Scientist: The target is a DNA binding protein from Betaproteobacteria: MPPEPPASCSDAPVWLLNSPIITTNGLFRCRTISLDEARALVAEQGFESAIGHALTATVLSDLLAIDCPVRRFEFQQAQGQLAIVFRLAQRIAEGLVLHDRAAIEKVGYSFLLLSREE

The starting design is a 79-residue minibinder: GIKIPEIGDYGTVIRKKNGRYFILQLREETDENGERRRAYRVASFDDAEDAMMLDFEPELRTEDEEEAVKFFEELIEKN

Predicted complex (target, then binder):
């Protein structure tokens, strides 16, 4: 059997955000990605959560097939960090809970891939 | 230096400077005749959420990359 490849210091996790937080001066690139692309990135690179709301964390866990924790964290994106920005397409009434995939799809959502170049 | 979207990519370049967000977006559009084409869209906003909208109201829309980049750079320079 070939030896396992050495651990790579380029295995940086992708950050999960529920708002487009660009807090520092710089140059950023953003594009829409599909659910399948978001799932692939998370599966390949792992993730870190900056999702501060339980509803959003629950929806993301379902969509991405992960266990996304609630984590109130002030994310400041550094060069080389990737972030997936998740957005629901409609405001959700206070107290309403999205329990299944059909309800999530009816509300609508998008994923944006955000990177920092400078 | 100012970066532009790469040819063949659909996406947005965002410069954040002095509390403002300057946007150069390349995207595919469908006209009244159903024809698809790629256009550059340039704007600026005071809010990151507006800056990451796909469907914002552009200050300039053009299919000419050189025109778009020039407008983007001039918009940044003025602020």
């Amino acid at each position: 059997m070939p030896p396992e490849p050495p651990a790579s210091c380029s295995d940086a996790p992708v950050w999960l955000l529920n708002s487009p937080i660009i807090t520092t001066n710089g140059l950023f690139r953003c594009r829409t990605i599909s659910l399948d692309e978001a799932r692939a990135l998370v599966a390949e690179q792992g993730f870190e959560s900056a999702i501060g709301h339980a509803l959003t964390a629950t929806v993301l866990s379902d969509l991405l097939a992960i266990d996304c924790p609630v984590r109130r964290f002030e994310f400041q994106q550094a060069q080389g960090q990737l972030a997936i920005v998740f957005r629901l397409a409609q405001r959700i009434a206070e107290g309403l809970v999205l329990h299944d995939r059909a309800a999530i799809e009816k509300v609508g959502y998008s994923f944006l891939l955000l990177s920092r170049e400078e | 230096g100012i970066k532009i979207p790469e040819i063949g990519d659909y996406g947005t370049v965002i410069r954040k400077k002095n509390g403002r967000y300057f946007i150069l977006q390349l995207r595919e559009e469908t006209d009244e005749n159903g024809e698809r084409r790629r256009a550059y869209r340039v704007a600026s906003f005071d809010d990151a959420e507006d800056a990451m909208m796909l469907d914002f109201e552009p200050e300039l829309r053009t299919e000419d990359e050189e025109e778009a980049v020039k407008f983007f750079e001039e918009l940044i320079e003025k602020n």

How does it sit?

Colleague: Its first strand pairs with a target strand, with backbone hydrogen bonds from binder T12, I14 and K16 to target C30, F28 and G26. From its first helix, E49 and M52 rest against target P20. These structures and all the binding effects, however plausible, are computed rather than measured.

Scientist: The first step is V13M, at a binder valine that lies against target L27. What happens?

Colleague: It is predicted to be harmless, without a gain, so valine stays. Methionine keeps L27 and reaches target R29, but the extra reach apparently adds little.

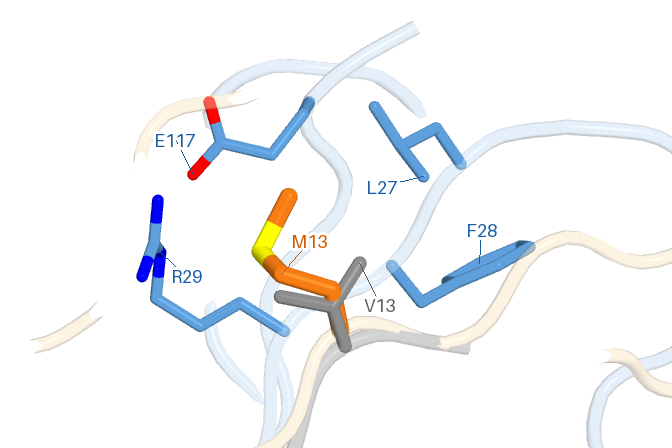
V13M with target L27, F28, R29 and E117, showing the old side chain in gray, the new in orange and target residues in blue. Each close-up shows one of several predicted models, with close polar atoms joined by dashes; the text follows the consensus of the predictions, so the two can differ.

Scientist: Binder R15 touches target L27 and forms a salt bridge with E118. What about R15Y?

Colleague: That is predicted to impair binding and is dropped. Tyrosine lies against target G26 and L27 but loses the salt bridge, which probably outweighs the contacts gained elsewhere.

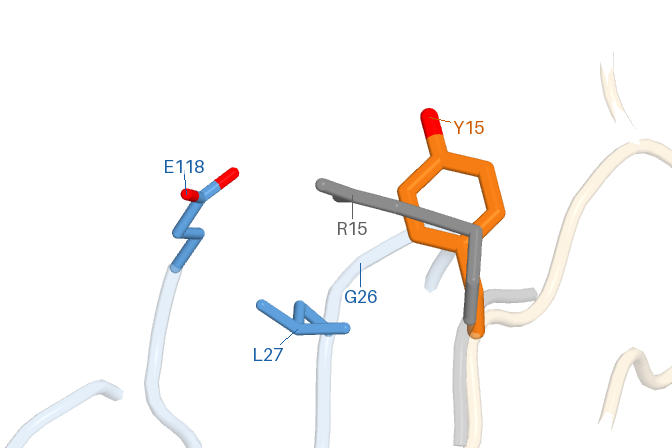
R15Y with target G26, L27 and E118.

Scientist: And T12K? The threonine both touches target C30 and pairs with its backbone.

Colleague: The substitution is computed to be neutral and is not kept. Lysine gives up the packing but retains the hydrogen bond, suggesting that the backbone matters more here.

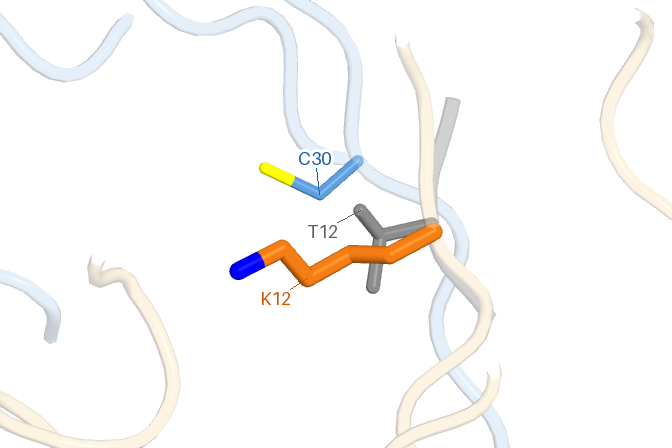
T12K beside target C30.

Scientist: Next come K3I and R15K together. K3, in a binder loop, grazes target E117, while R15 has its L27 contact and E118 bridge.

Colleague: This is a poorer predicted binder, so neither is kept. I3 only brushes target L27 and E118. K15 holds L27 but loses the bridge, perhaps because lysine is shorter than arginine, though either substitution could be responsible for the decline.

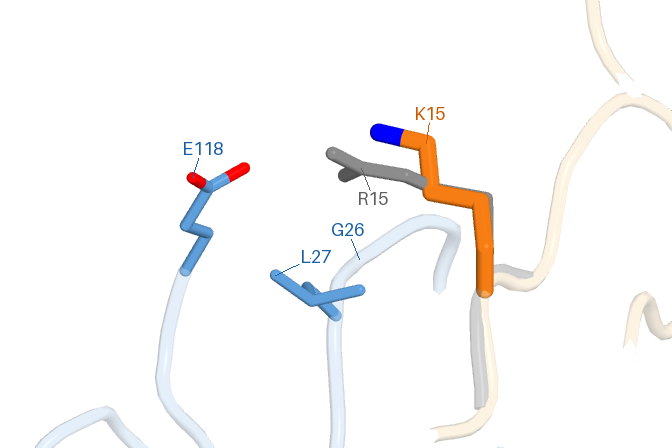
R15K with target G26, L27 and E118.

Scientist: What does G11I do? This strand glycine makes only glancing contact with target C30 and R31.

Colleague: It is expected to reduce affinity sharply, and glycine stays. No reliable binding arrangement emerges, so there are no contacts to interpret. There may be no room for a branched side chain.

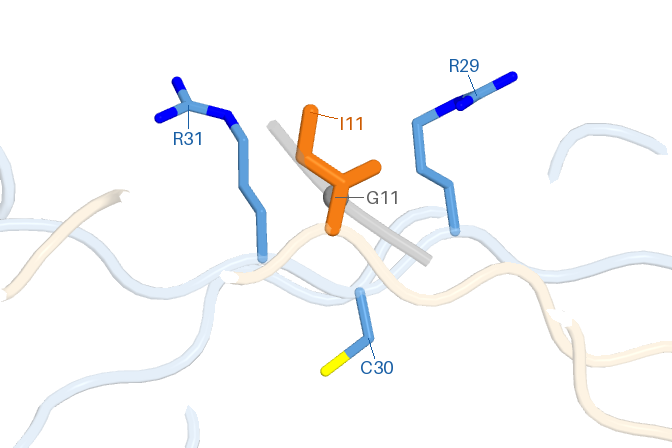
G11I with target R29, C30 and R31.

Scientist: And K17R, where the lysine just brushes target N25?

Colleague: Expected affinity is about the same, and the starting design remains the current lead. Arginine also just brushes N25, as might be expected of a conservative swap at the interface's edge.

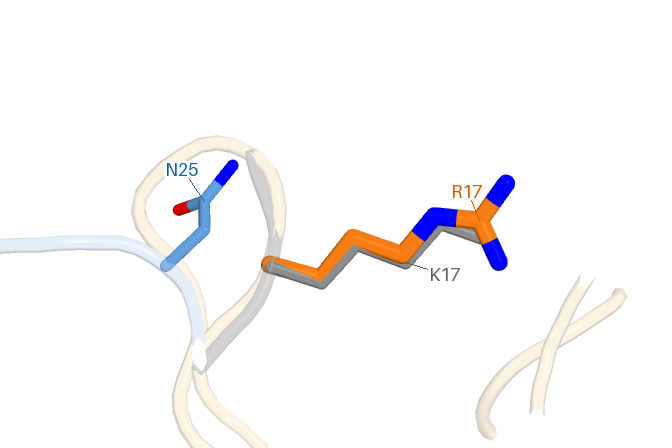
K17R beside target N25.

Scientist: What about T12N with I14W? T12 pairs with target C30, while I14 rests on target I22 and pairs with F28.

Colleague: Together they are computed to be strongly unfavorable and are discarded. The binder can no longer be placed with confidence. Tryptophan may be too bulky beside I22, but this step alone cannot separate the two substitutions.

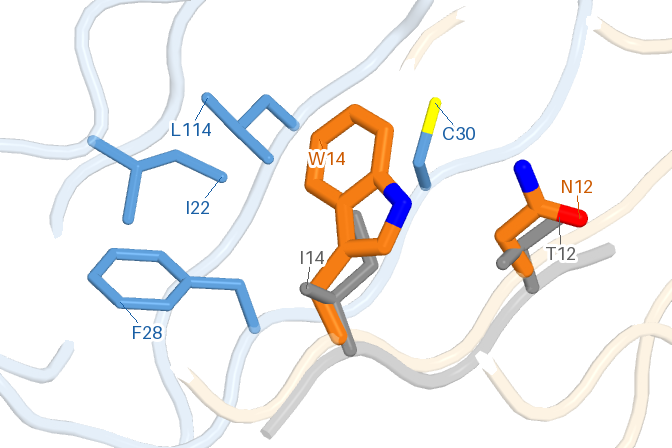
I14W and T12N with target I22, F28, C30 and L114.

Scientist: The next step combines G8P and K17Y. G8, in a loop, has no lasting contact with the target, and K17 skims target N25.

Colleague: The pair is predicted to improve binding and gives us a new current lead. P8 grazes target R29, and Y17 still only skims N25. Binder E6 gains a backbone hydrogen bond to R29, and binder A48 settles against target P20. Proline may steady the loop, but neither substitution can be credited alone.

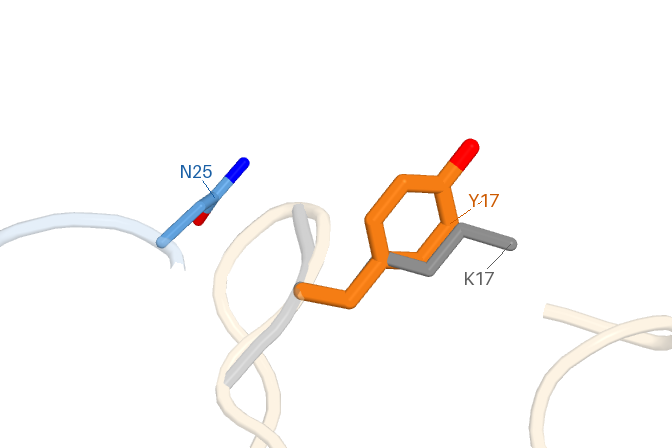
K17Y beside target N25.

Scientist: On that lead, M52 lies against target P20, C30 and L112. How does M52Q fare?

Colleague: It is predicted to be harmful, so methionine stays. Glutamine touches P20 and hydrogen-bonds to its backbone but loses C30 and L112, while binder A48 and E49 come off P20. This nonpolar patch probably suits a thioether better than a polar amide.

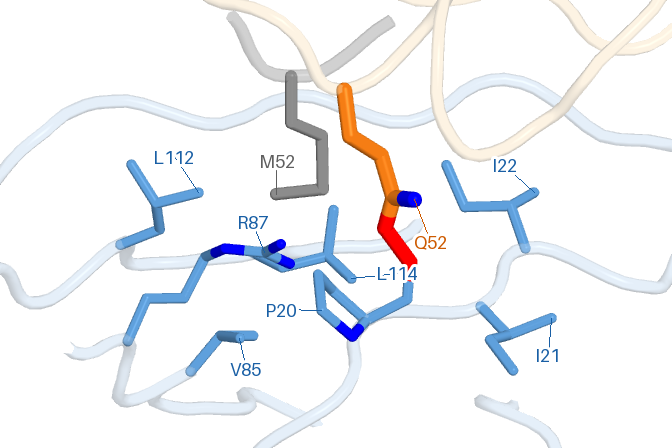
M52Q with target P20, I21, I22, V85, R87, L112 and L114.

Scientist: What about I14Y, at the isoleucine that meets target I22 and the backbone of F28?

Colleague: That makes a far poorer predicted binder and is not kept. Tyrosine preserves both contacts and adds target C30, but binder T12 and M52 lose their packing against C30, and binder A48 leaves target P20. The ring seems to crowd its neighbors, which would also fit the tryptophan result.

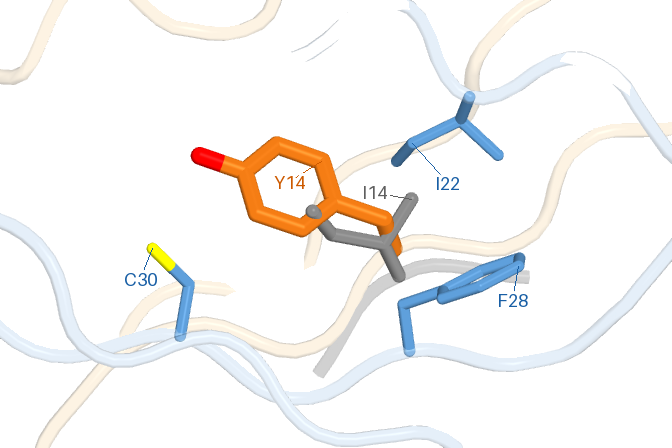
I14Y with target I22, F28 and C30.

Scientist: And R15D, replacing the arginine that meets target L27 and E118?

Colleague: It is predicted to impair binding severely, and arginine stays. The complex has no dependable geometry. A likely cause is that a negative charge near E118 turns attraction into repulsion.

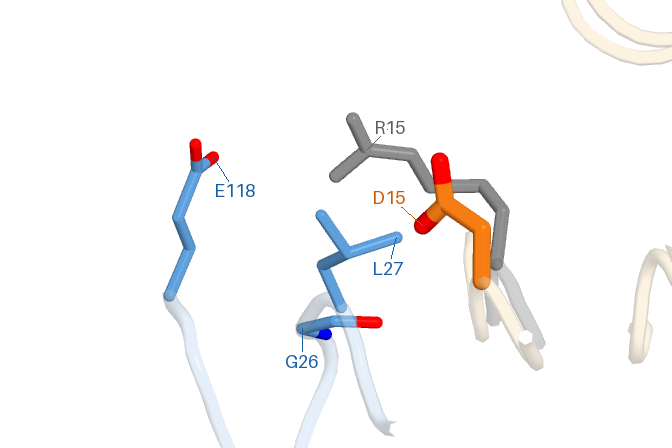
R15D with target G26, L27 and E118.

Scientist: Suppose P5D accompanies R15K. Binder P5 and R15 both touch target L27, and R15 bridges to E118.

Colleague: The combination is computed to be unfavorable, leaving the current lead unchanged. D5 has no stable target contact, and K15 keeps L27 but again lacks the bridge. Either loss could matter, despite a new backbone hydrogen bond from binder K3 to target R29.

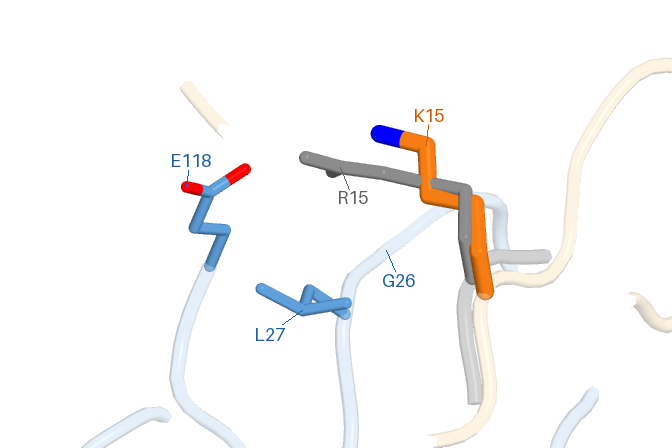
R15K with target G26, L27 and E118.

Scientist: What does T12N do alone, at the threonine against target C30?

Colleague: It is predicted to be harmless but no help, so it is not adopted. Asparagine keeps both the packing and the backbone bond. That points to tryptophan as the problem in the earlier pair, although the lead has changed since then.

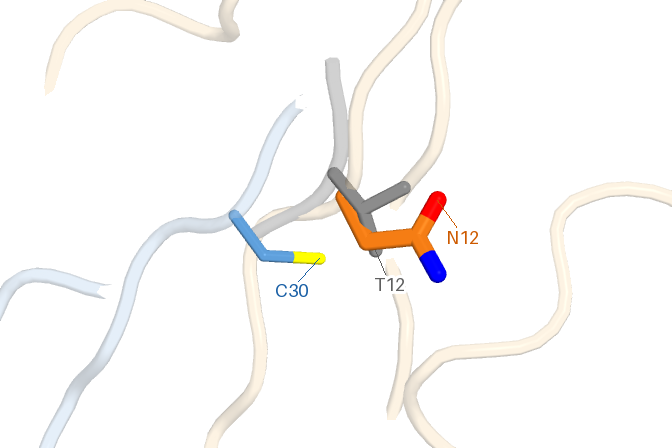
T12N beside target C30.

Scientist: K16 stretches along target I22, T23, T24 and N25 and pairs with G26. What about K16F?

Colleague: This substitution is expected to enhance affinity and joins the current lead. Phenylalanine keeps the G26 bond and covers I22, T23 and T24. Binder N18 gains a hydrogen bond to N25, and binder M52 reaches target L114. Lysine was probably serving as a packing surface, a job the ring can do without burying a charge.

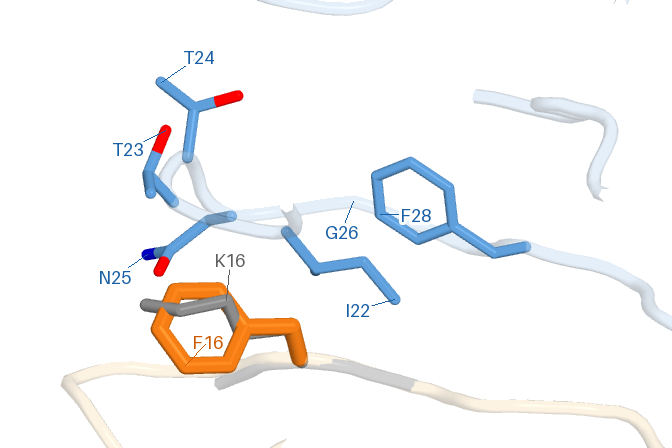
K16F with target I22, T23, T24, N25, G26 and F28.

Scientist: And A48E, at the helix alanine touching target P20?

Colleague: It is computed to be favorable and is carried forward. Glutamate lies against target P20 and I21 and hydrogen-bonds to the backbone of I21 and I22, both of which binder M52 now touches. In exchange, binder Y21 loses its bond to I22, and binder E49 loses P20 and its salt bridge to target R87. Backbone NH groups are good partners for a carboxylate, which may explain why the trade pays.

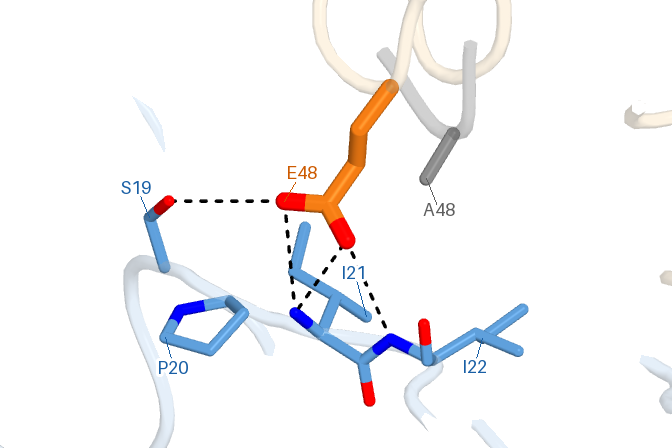
A48E with target S19, P20, I21 and I22.

Scientist: What about T12Y, again at the threonine that touches and pairs with target C30?

Colleague: It is expected to reduce affinity, so threonine stays. Tyrosine keeps both C30 interactions, and binder E6 and P8 gain contacts with target R29. The contacts do not explain the decline.

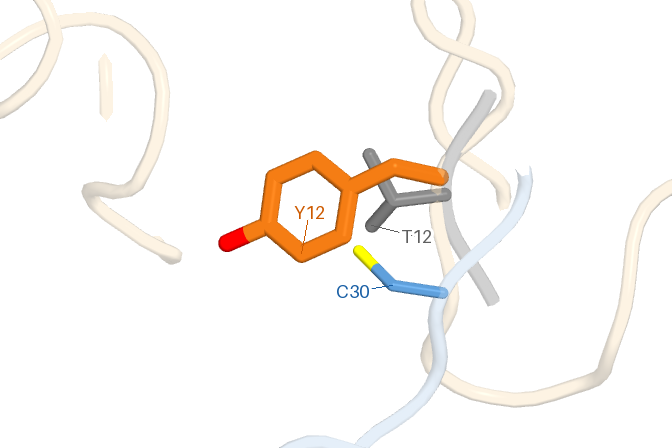
T12Y beside target C30.

Scientist: Which design comes out best overall?

Colleague: The one carrying G8P, K16F, K17Y and A48E. It is a far better predicted binder than the start, with a confidently modelled interface: GIKIPEIPDYGTVIRFYNGRYFILQLREETDENGERRRAYRVASFDDEEDAMMLDFEPELRTEDEEEAVKFFEELIEKN

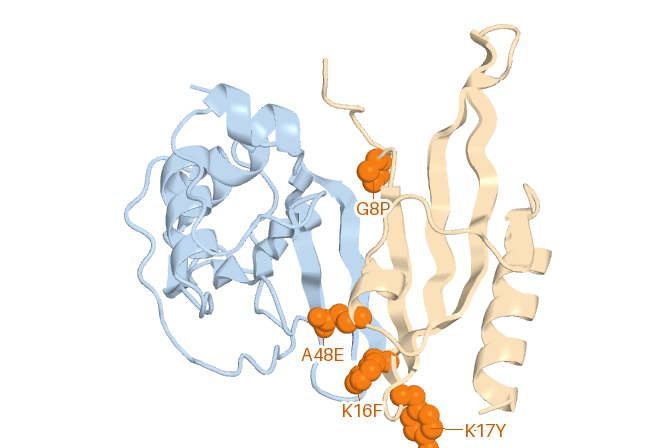
The final complex, with the target in pale blue, the binder in pale orange and side chains that differ from the start as orange spheres.

Scientist: So what does this target want from a binder?

Colleague: The predictions favor a strand whose positions 12, 14 and 16 pair with target C30, F28 and G26. Along it, they favor isoleucine at 14 against target I22, arginine at 15 to reach target E118, and phenylalanine at 16 over the target loop around I22 and T24, with binder N18 bonding to target N25. From the helix, they favor glutamate at 48 for the backbone of target I21 and I22, and nonpolar methionine at 52 alongside. Proline at 8 and tyrosine at 17 are supported only as a pair.

Position 13 tolerates methionine, and position 12 accepts lysine or asparagine but fares worse with tyrosine. The predictions argue against isoleucine in place of G11, large aromatic rings at 14, a polar amide at 52, and giving up the arginine at 15, above all for a negative charge.